Designing a minibinder against an archaeal NIPSNAP domain-containing protein

This site on an archaeal NIPSNAP domain-containing protein mixes aromatic and aliphatic side chains with arginines, aspartates and exposed backbone. A binder has to cover the greasy surface without stranding the polar groups beside it. All structures and binding effects described here are computed rather than measured.

Target sequence: MIMVSYGRFKEFKANLWQDWFNKEGNIQKLKEALPNGAKYLGAYLIVNGTADYDFEIWYELDNWAVIDVWRDHAKWYEFYEEKVKEIGVFDKWTRSRFLRTIHDVIVFEPKP

Starting binder, 65 residues: GEEEEEELIEELKEKIAELIKNGVTNPIDIFANAVDLVHDYAGDSFKAYWEGLSILKSLTEEALQ

Structure prediction before any mutation:
Amino acid sequence: MIMVSYGRFKEFKANLWQDWFNKEGNIQKLKEALPNGAKYLGAYLIVNGTADYDFEIWYELDNWAVIDVWRDHAKWYEFYEEKVKEIGVFDKWTRSRFLRTIHDVIVFEPKP
Amino acid sequence: GEEEEEELIEELKEKIAELIKNGVTNPIDIFANAVDLVHDYAGDSFKAYWEGLSILKSLTEEALQ
């Protein structure tokens, strides 16, 4: 399962976000803040005029249960507050899209 | 608060039921189509966002039993 986090920069703040991602060690800090079962795939800037948002960050989740693990993963909230929110580059609008492979047949087993 | 969370739950239940009625039965597709309700609920609260995603997941699982 793929989770794509996307959002918009505050006016003139895109370079701060790009600089953060290009600074040595910062991607590794993001990876270390992720819960078990989540992997960082990449971060992308949206080419001007091709979407109504400015960036995407792609994550791979091993399965659906990772959402509950991520909700309870204090390390991620601390990382987000310290590194992402402190930089102050985002508008207050942050969203996620969820993708599956077209080949993936997910069979839910009913919970007892 | 609790009243806002209960409103989210009712909105999600209605959306999930509508999706299933229209033939959307893959749980990831249901989740992906309903997630904007979680975004609207959470605003810019990172904690509320992840709590809302977990609620949506649980409601989707219940609906597909």
């Amino acid at each position: 399962m793929i989770m794509v986090s996307y959002g918009r920069f505050k006016e003139f703040k895109a370079n701060l976000w790009q600089d953060w991602f290009n600074k040595e060690g910062n991607i590794q800090k993001l990876k270390e803040a992720l819960p078990n079962g989540a992997k960082y795939l990449g971060a992308y800037l949206i080419v001007n005029g091709t979407a109504d948002y400015d960036f995407e960050i792609w994550y791979e989740l091993d399965n659906w249960a990772v959402i509950d693990v991520w909700r309870d993963h204090a390390k991620w909230y601390e990382f987000y507050e310290e590194k992402v929110k402190e930089i102050g580059v985002f508008d207050k609008w942050t969203r996620s899209r969820f993708l599956r492979t077209i080949h993936d047949v997910i069979v839910f087993e009913p919970k007892p | 608060g609790e009243e806002e969370e209960e409103e989210l739950i009712e909105e999600l239940k209605e959306k999930i039921a509508e999706l299933i009625k229209n033939g959307v039965t893959n749980p990831i597709d249901i989740f992906a189509n309903a997630v904007d309700l979680v975004h609207d609920y959470a605003g810019d609260s990172f904690k509320a966002y992840w709590e809302g995603l977990s609620i949506l997941k649980s409601l989707t699982e219940e609906a597909l039993q």

The first design changes binder asparagine 26 to histidine and phenylalanine 31 to leucine. Asn26, in a loop, rests against target Arg100, while Phe31, in helix 2, touches target Trp64, Ile67 and Phe98. Computed binding goes up sharply, making this the running best. His26 keeps Arg100, reaches target Ile106, and hydrogen bonds to the side chain and backbone of target Asp104. Leu31 gives up Trp64. The new hydrogen bonds plausibly help, though the two substitutions are not separated here.

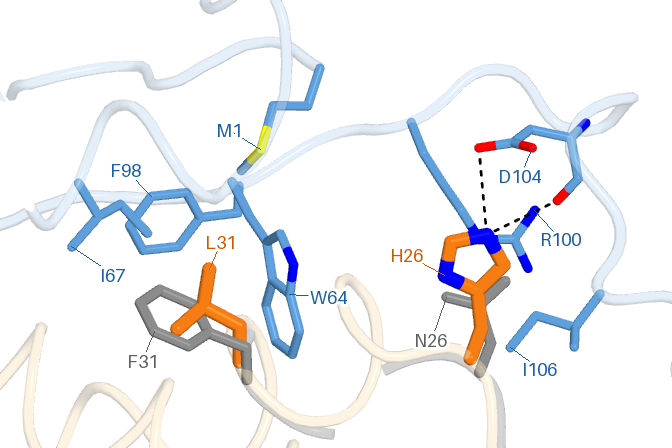
Asparagine 26 to histidine and phenylalanine 31 to leucine, with old side chains gray, new ones orange, and target residues, including Phe98 and Asp104, blue. Throughout, dashed lines are the polar contacts of just the one model drawn; only those that persist from model to model count as bonds in the text.

Alanine 32 to glycine removes a helix 2 methyl group that grazes target Phe98. The calculation disfavors it. Glycine still grazes that ring, so the cost may come from a more flexible backbone and a less stable helix.

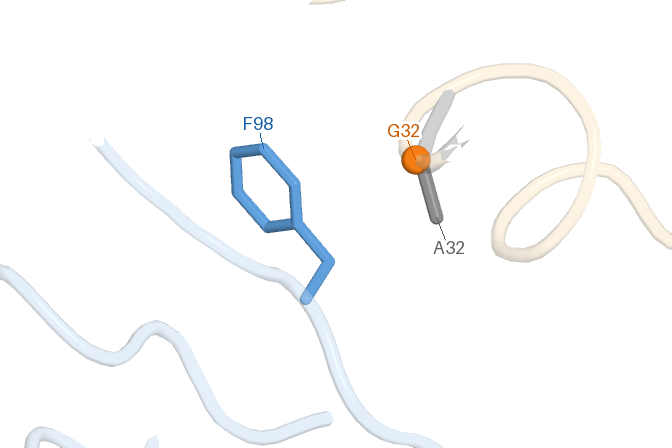
Alanine 32 to glycine beside target Phe98.

Histidine 26 to tyrosine alters the loop residue that meets target Arg100, Asp104 and Ile106. Computed binding goes down steeply. No reliable bound arrangement emerges, but the longer phenol may be unable to reproduce histidine's hydrogen bonds in the same space.

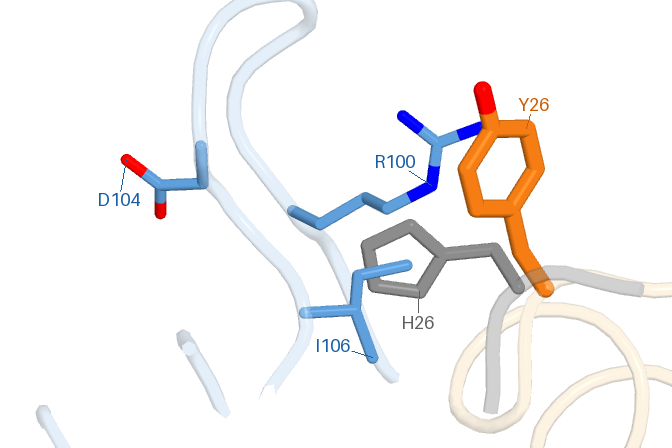
Histidine 26 to tyrosine with target Arg100, Asp104 and Ile106.

In helix 3, phenylalanine 46 to proline replaces a ring lying against target Trp76, Tyr77, Tyr80, Trp93 and Thr94. The design is favored and becomes the running best. Pro46 touches only the two tyrosines, so the contacts do not explain the gain. Proline may steady the beginning of this helix.

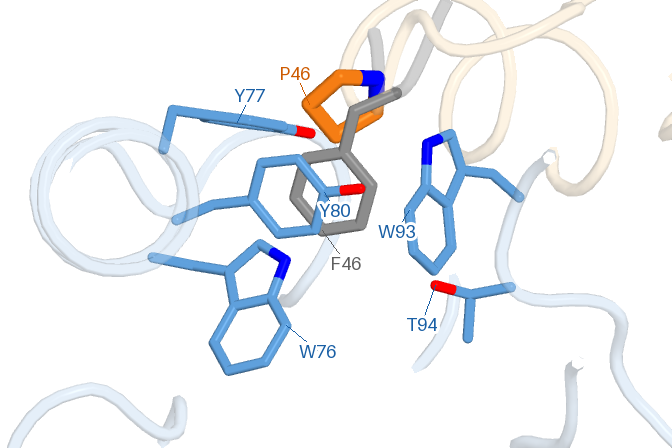
Phenylalanine 46 to proline near target Trp76, Tyr77 and Tyr80.

Threonine 25 to valine comes with tryptophan 50 to valine. The loop threonine brushes target Val107 and Phe108, while the helix 3 tryptophan nestles among target Met3, Ile67, Trp70, Arg71 and Tyr77. Computed binding goes down. Val25 has no lasting contact, Val50 loses Met3 and Ile67, and binder Asp40 loses its salt bridge to target Arg95. An underfilled tryptophan pocket is a likely contributor.

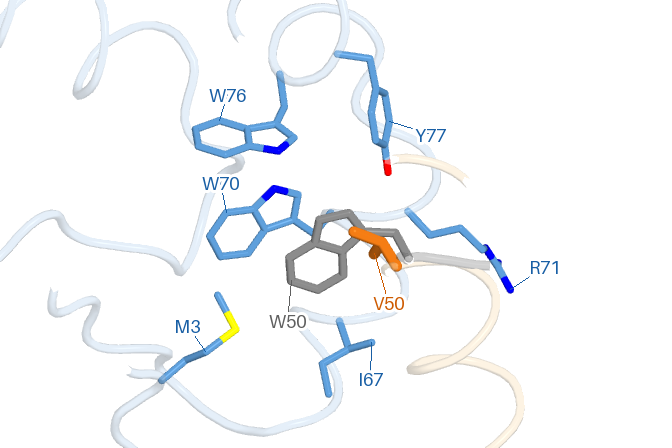
Tryptophan 50 to valine among target Met3, Ile67, Trp70, Arg71 and Tyr77.

Another design pairs alanine 32 to serine with alanine 63 to proline. Binder Ala32 now rests on target Phe98, and Ala63, in helix 3, has no regular partner. The pair is disfavored. Ser32 adds a hydrogen bond to the Phe98 backbone, and Pro63 skims target Phe108. Both residues suit helices less well than alanine, which may outweigh these contacts.

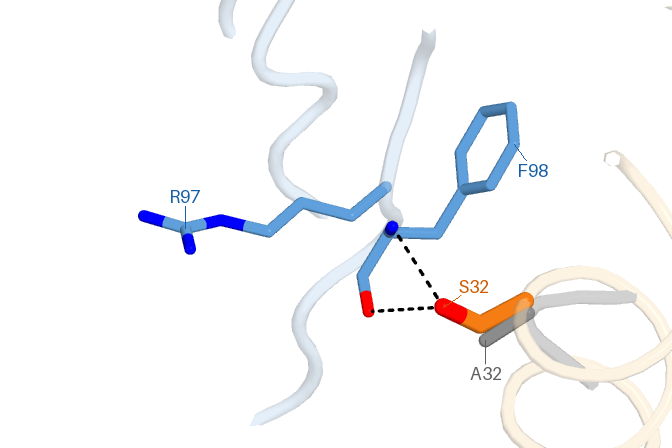
Alanine 32 to serine beside target Arg97 and Phe98.

Aspartate 40 to tyrosine and aspartate 44 to leucine remove two binder charges. Asp40, in helix 2, forms a salt bridge with target Arg95, and the loop residue Asp44 lightly meets target Trp93. The calculation strongly disfavors the design. It yields no dependable complex, so blaming the lost charge pairing remains a guess.

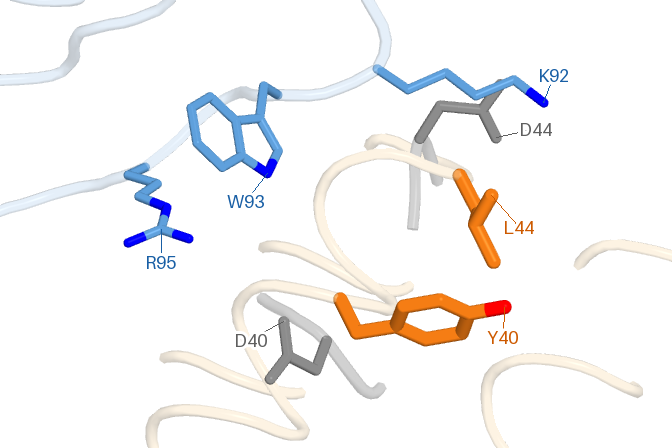
Aspartate 40 to tyrosine and aspartate 44 to leucine near target Lys92, Trp93 and Arg95.

Isoleucine 28 to alanine shortens a helix 2 side chain that lies against target Met1 and Arg100. Computed binding goes down sharply. Ala28 retains only Arg100. Binder Leu31 picks up Met1, but apparently cannot replace the nonpolar surface that isoleucine buries.

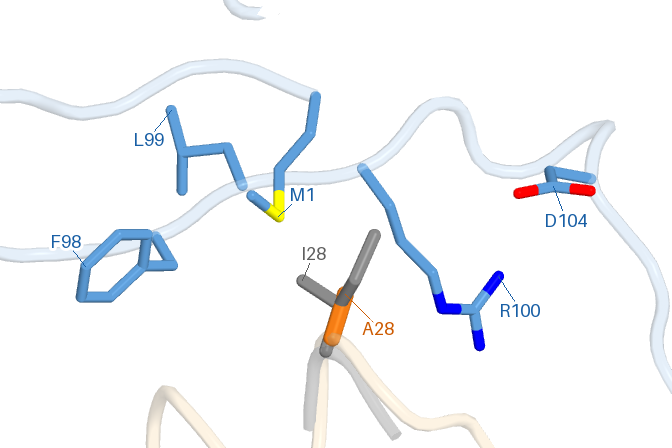
Isoleucine 28 to alanine with target Met1 and Arg100.

Next come leucine 31 to phenylalanine and, in helix 3, glutamate 51 to aspartate. The leucine contacts target Ile67 and Phe98, and the glutamate contacts target Arg71. This combination is disfavored. Phe31 regains target Trp64 and Asp51 stays against Arg71, but binder Val35 leaves Phe98 and binder Ser54 loses its hydrogen bond to Arg71. Either substitution could be disturbing its neighbors.

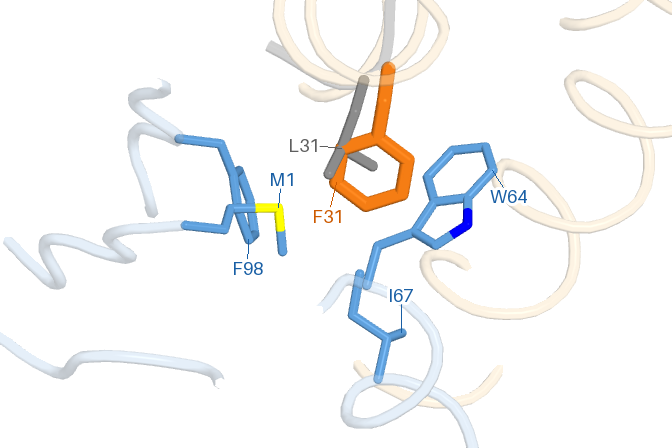
Leucine 31 to phenylalanine among target Trp64, Ile67 and Phe98.

Glutamate 11 to lysine, threonine 25 to serine and threonine 60 to isoleucine arrive together. Binder Glu11, in helix 1, has no persistent target contact, Thr25 brushes target Val107 and Phe108, and Thr60, in helix 3, leans on target Trp64. Computed binding goes up, and all three join the running best. Lys11 remains uninvolved, Ser25 settles against Phe108, Ile60 keeps Trp64, and binder Pro27 gains target Ile106, although binder Leu31 slips off target Ile67. A closer loop fit or a greasier partner for Trp64 could account for the gain.

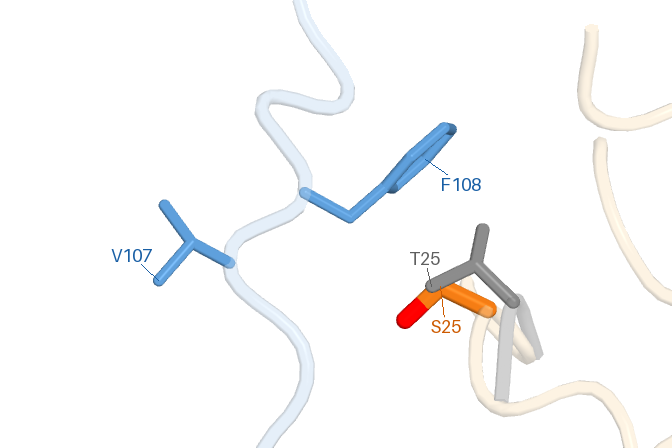
Threonine 25 to serine beside target Val107 and Phe108.

Lysine 57 to leucine changes a helix 3 residue that lies along target Trp64 and Ile67 and forms a salt bridge with target Asp68. It is strongly disfavored. Leu57 keeps the nonpolar contacts but loses Asp68, and binder His26 loses its hold on the side chain of target Asp104. These losses may contribute, as may the fit of leucine's shape.

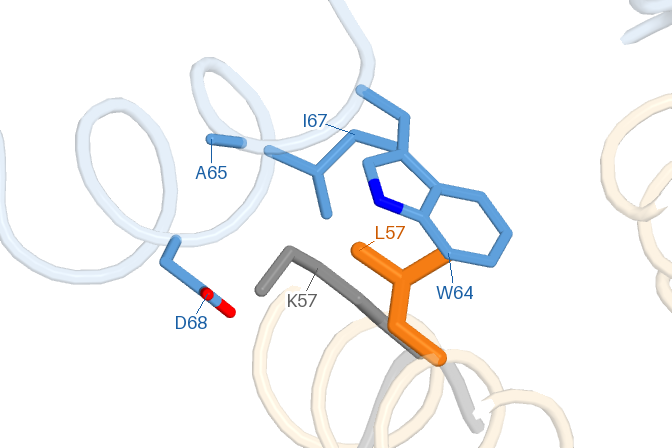
Lysine 57 to leucine with target Trp64, Ile67 and Asp68.

Alanine 32 to glycine is then combined with isoleucine 60 to threonine, at positions touching target Phe98 and Trp64 respectively. Computed binding goes down. Gly32 only skims Phe98, Thr60 still meets Trp64, and binder Val35 and His39 each lose an interaction with target Ser96. Glycine is already disfavored alone, so threonine's share is uncertain.

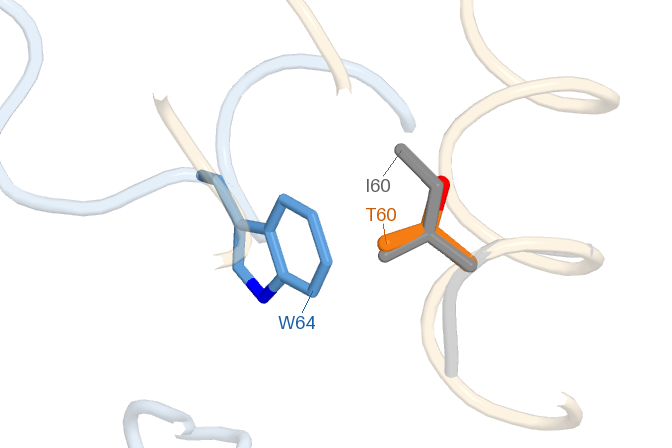
Isoleucine 60 to threonine against target Trp64.

Histidine 39 to phenylalanine replaces a helix 2 ring that contacts target Arg95 and hydrogen bonds to the backbone and side chain of target Ser96. The calculation disfavors the substitution. Phe39 touches both residues and adds target Trp93, but its ring cannot make those hydrogen bonds, which probably matter more than the extra packing.

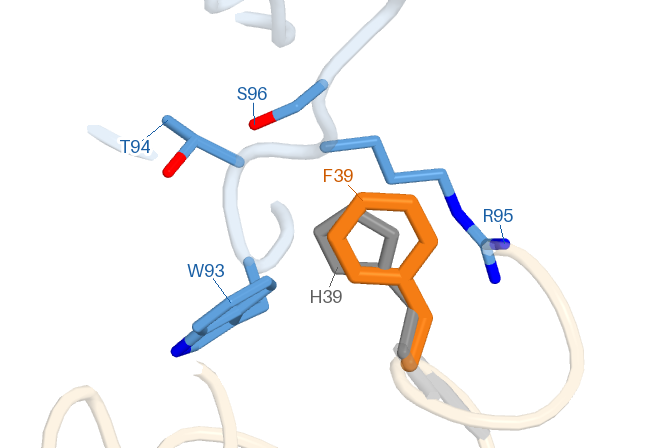
Histidine 39 to phenylalanine near target Trp93, Arg95 and Ser96.

Lysine 57 to glutamine accompanies glutamate 61 to serine in helix 3. The lysine engages target Trp64, Ile67 and Asp68, while the glutamate touches and hydrogen bonds to Trp64. Computed binding goes down by a large margin. Gln57 hydrogen bonds to the Trp64 backbone but loses Ile67 and Asp68, and Ser61 scarcely reaches Trp64. Thinner coverage of this target helix is a possible cause.

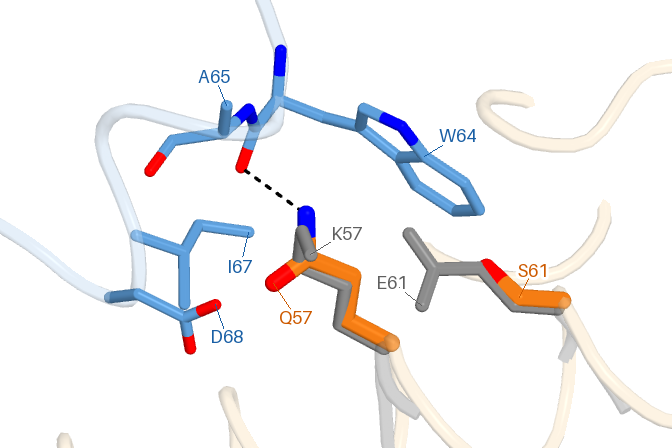
Lysine 57 to glutamine and glutamate 61 to serine with target Trp64, Ile67 and Asp68.

Tyrosine 49 to phenylalanine is paired with lysine 57 to valine, both in helix 3. The tyrosine hydrogen bonds to target Ser96, and the lysine again spans target Trp64, Ile67 and Asp68. The calculation favors this design, which becomes the running best. Phe49 only brushes Ser96, and Val57 keeps Trp64 and Ile67 without the salt bridge. Losing that bridge therefore seems insufficient to explain the leucine result. Compact valine may fit better, or Phe49 may compensate; the contacts do not settle it.

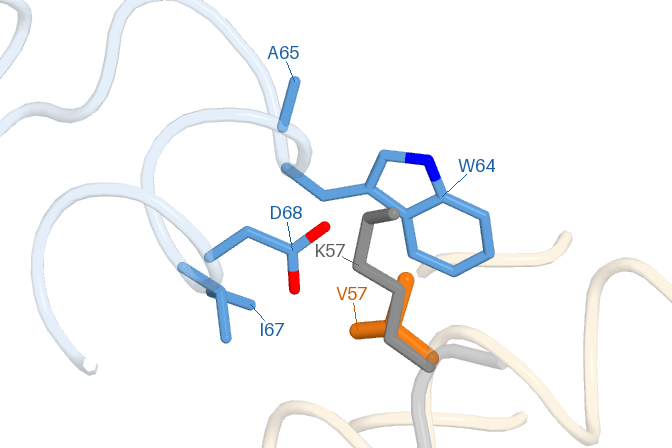
Lysine 57 to valine with target Trp64, Ile67 and Asp68.

Valine 35 to phenylalanine and aspartate 36 to threonine alter neighbors in helix 2. The valine sits against target Ser96 and Phe98, and the aspartate holds target Arg95 through a salt bridge and a backbone hydrogen bond. Computed binding goes down sharply. The binder cannot be placed with confidence, so crowding by the ring and loss of the charge are only candidate explanations.

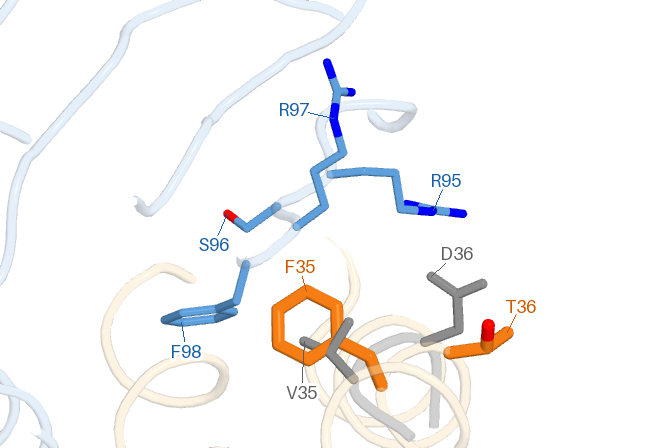
Valine 35 to phenylalanine and aspartate 36 to threonine near target Arg95, Ser96 and Phe98.

The best design overall carries Lys11, Ser25, His26, Leu31, Pro46, Phe49, Val57 and Ile60. Its computed binding is far above that of the start, and its interface is confidently predicted.

Final sequence: GEEEEEELIEKLKEKIAELIKNGVSHPIDILANAVDLVHDYAGDSPKAFWEGLSILVSLIEEALQ

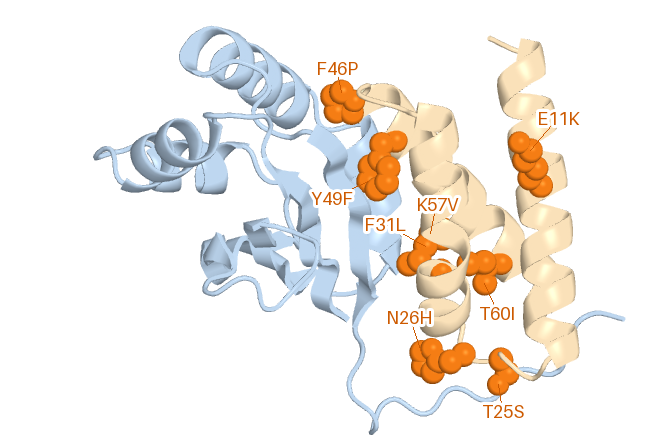
The final complex, with the target pale blue, the binder pale orange, and side chains that differ from the start as orange spheres.

Along the target's strands and adjoining loop, the predictions favor a mix of hydrogen bonding, charge pairing and moderate nonpolar bulk. Binder His26 and His39 hydrogen bond to target Asp104 and Ser96, while binder Asp29, Asp36 and Asp40 pair with target Arg100 or Arg95. Binder Ile28 covers target Met1, and binder Leu31, Ala32 and Val35 lie near target Phe98.

Against the target's helices, they favor proline at binder position 46 and designs with a large tryptophan at 50, valine at 57 alongside phenylalanine at 49, and isoleucine at 60. Apart from proline, those preferences rest on combined substitutions. The predictions argue against tyrosine at 26, alanine at 28, glycine at 32, phenylalanine at 39 and leucine at 57, and, less certainly, against enlarging position 35 or removing the acids that face target Arg95.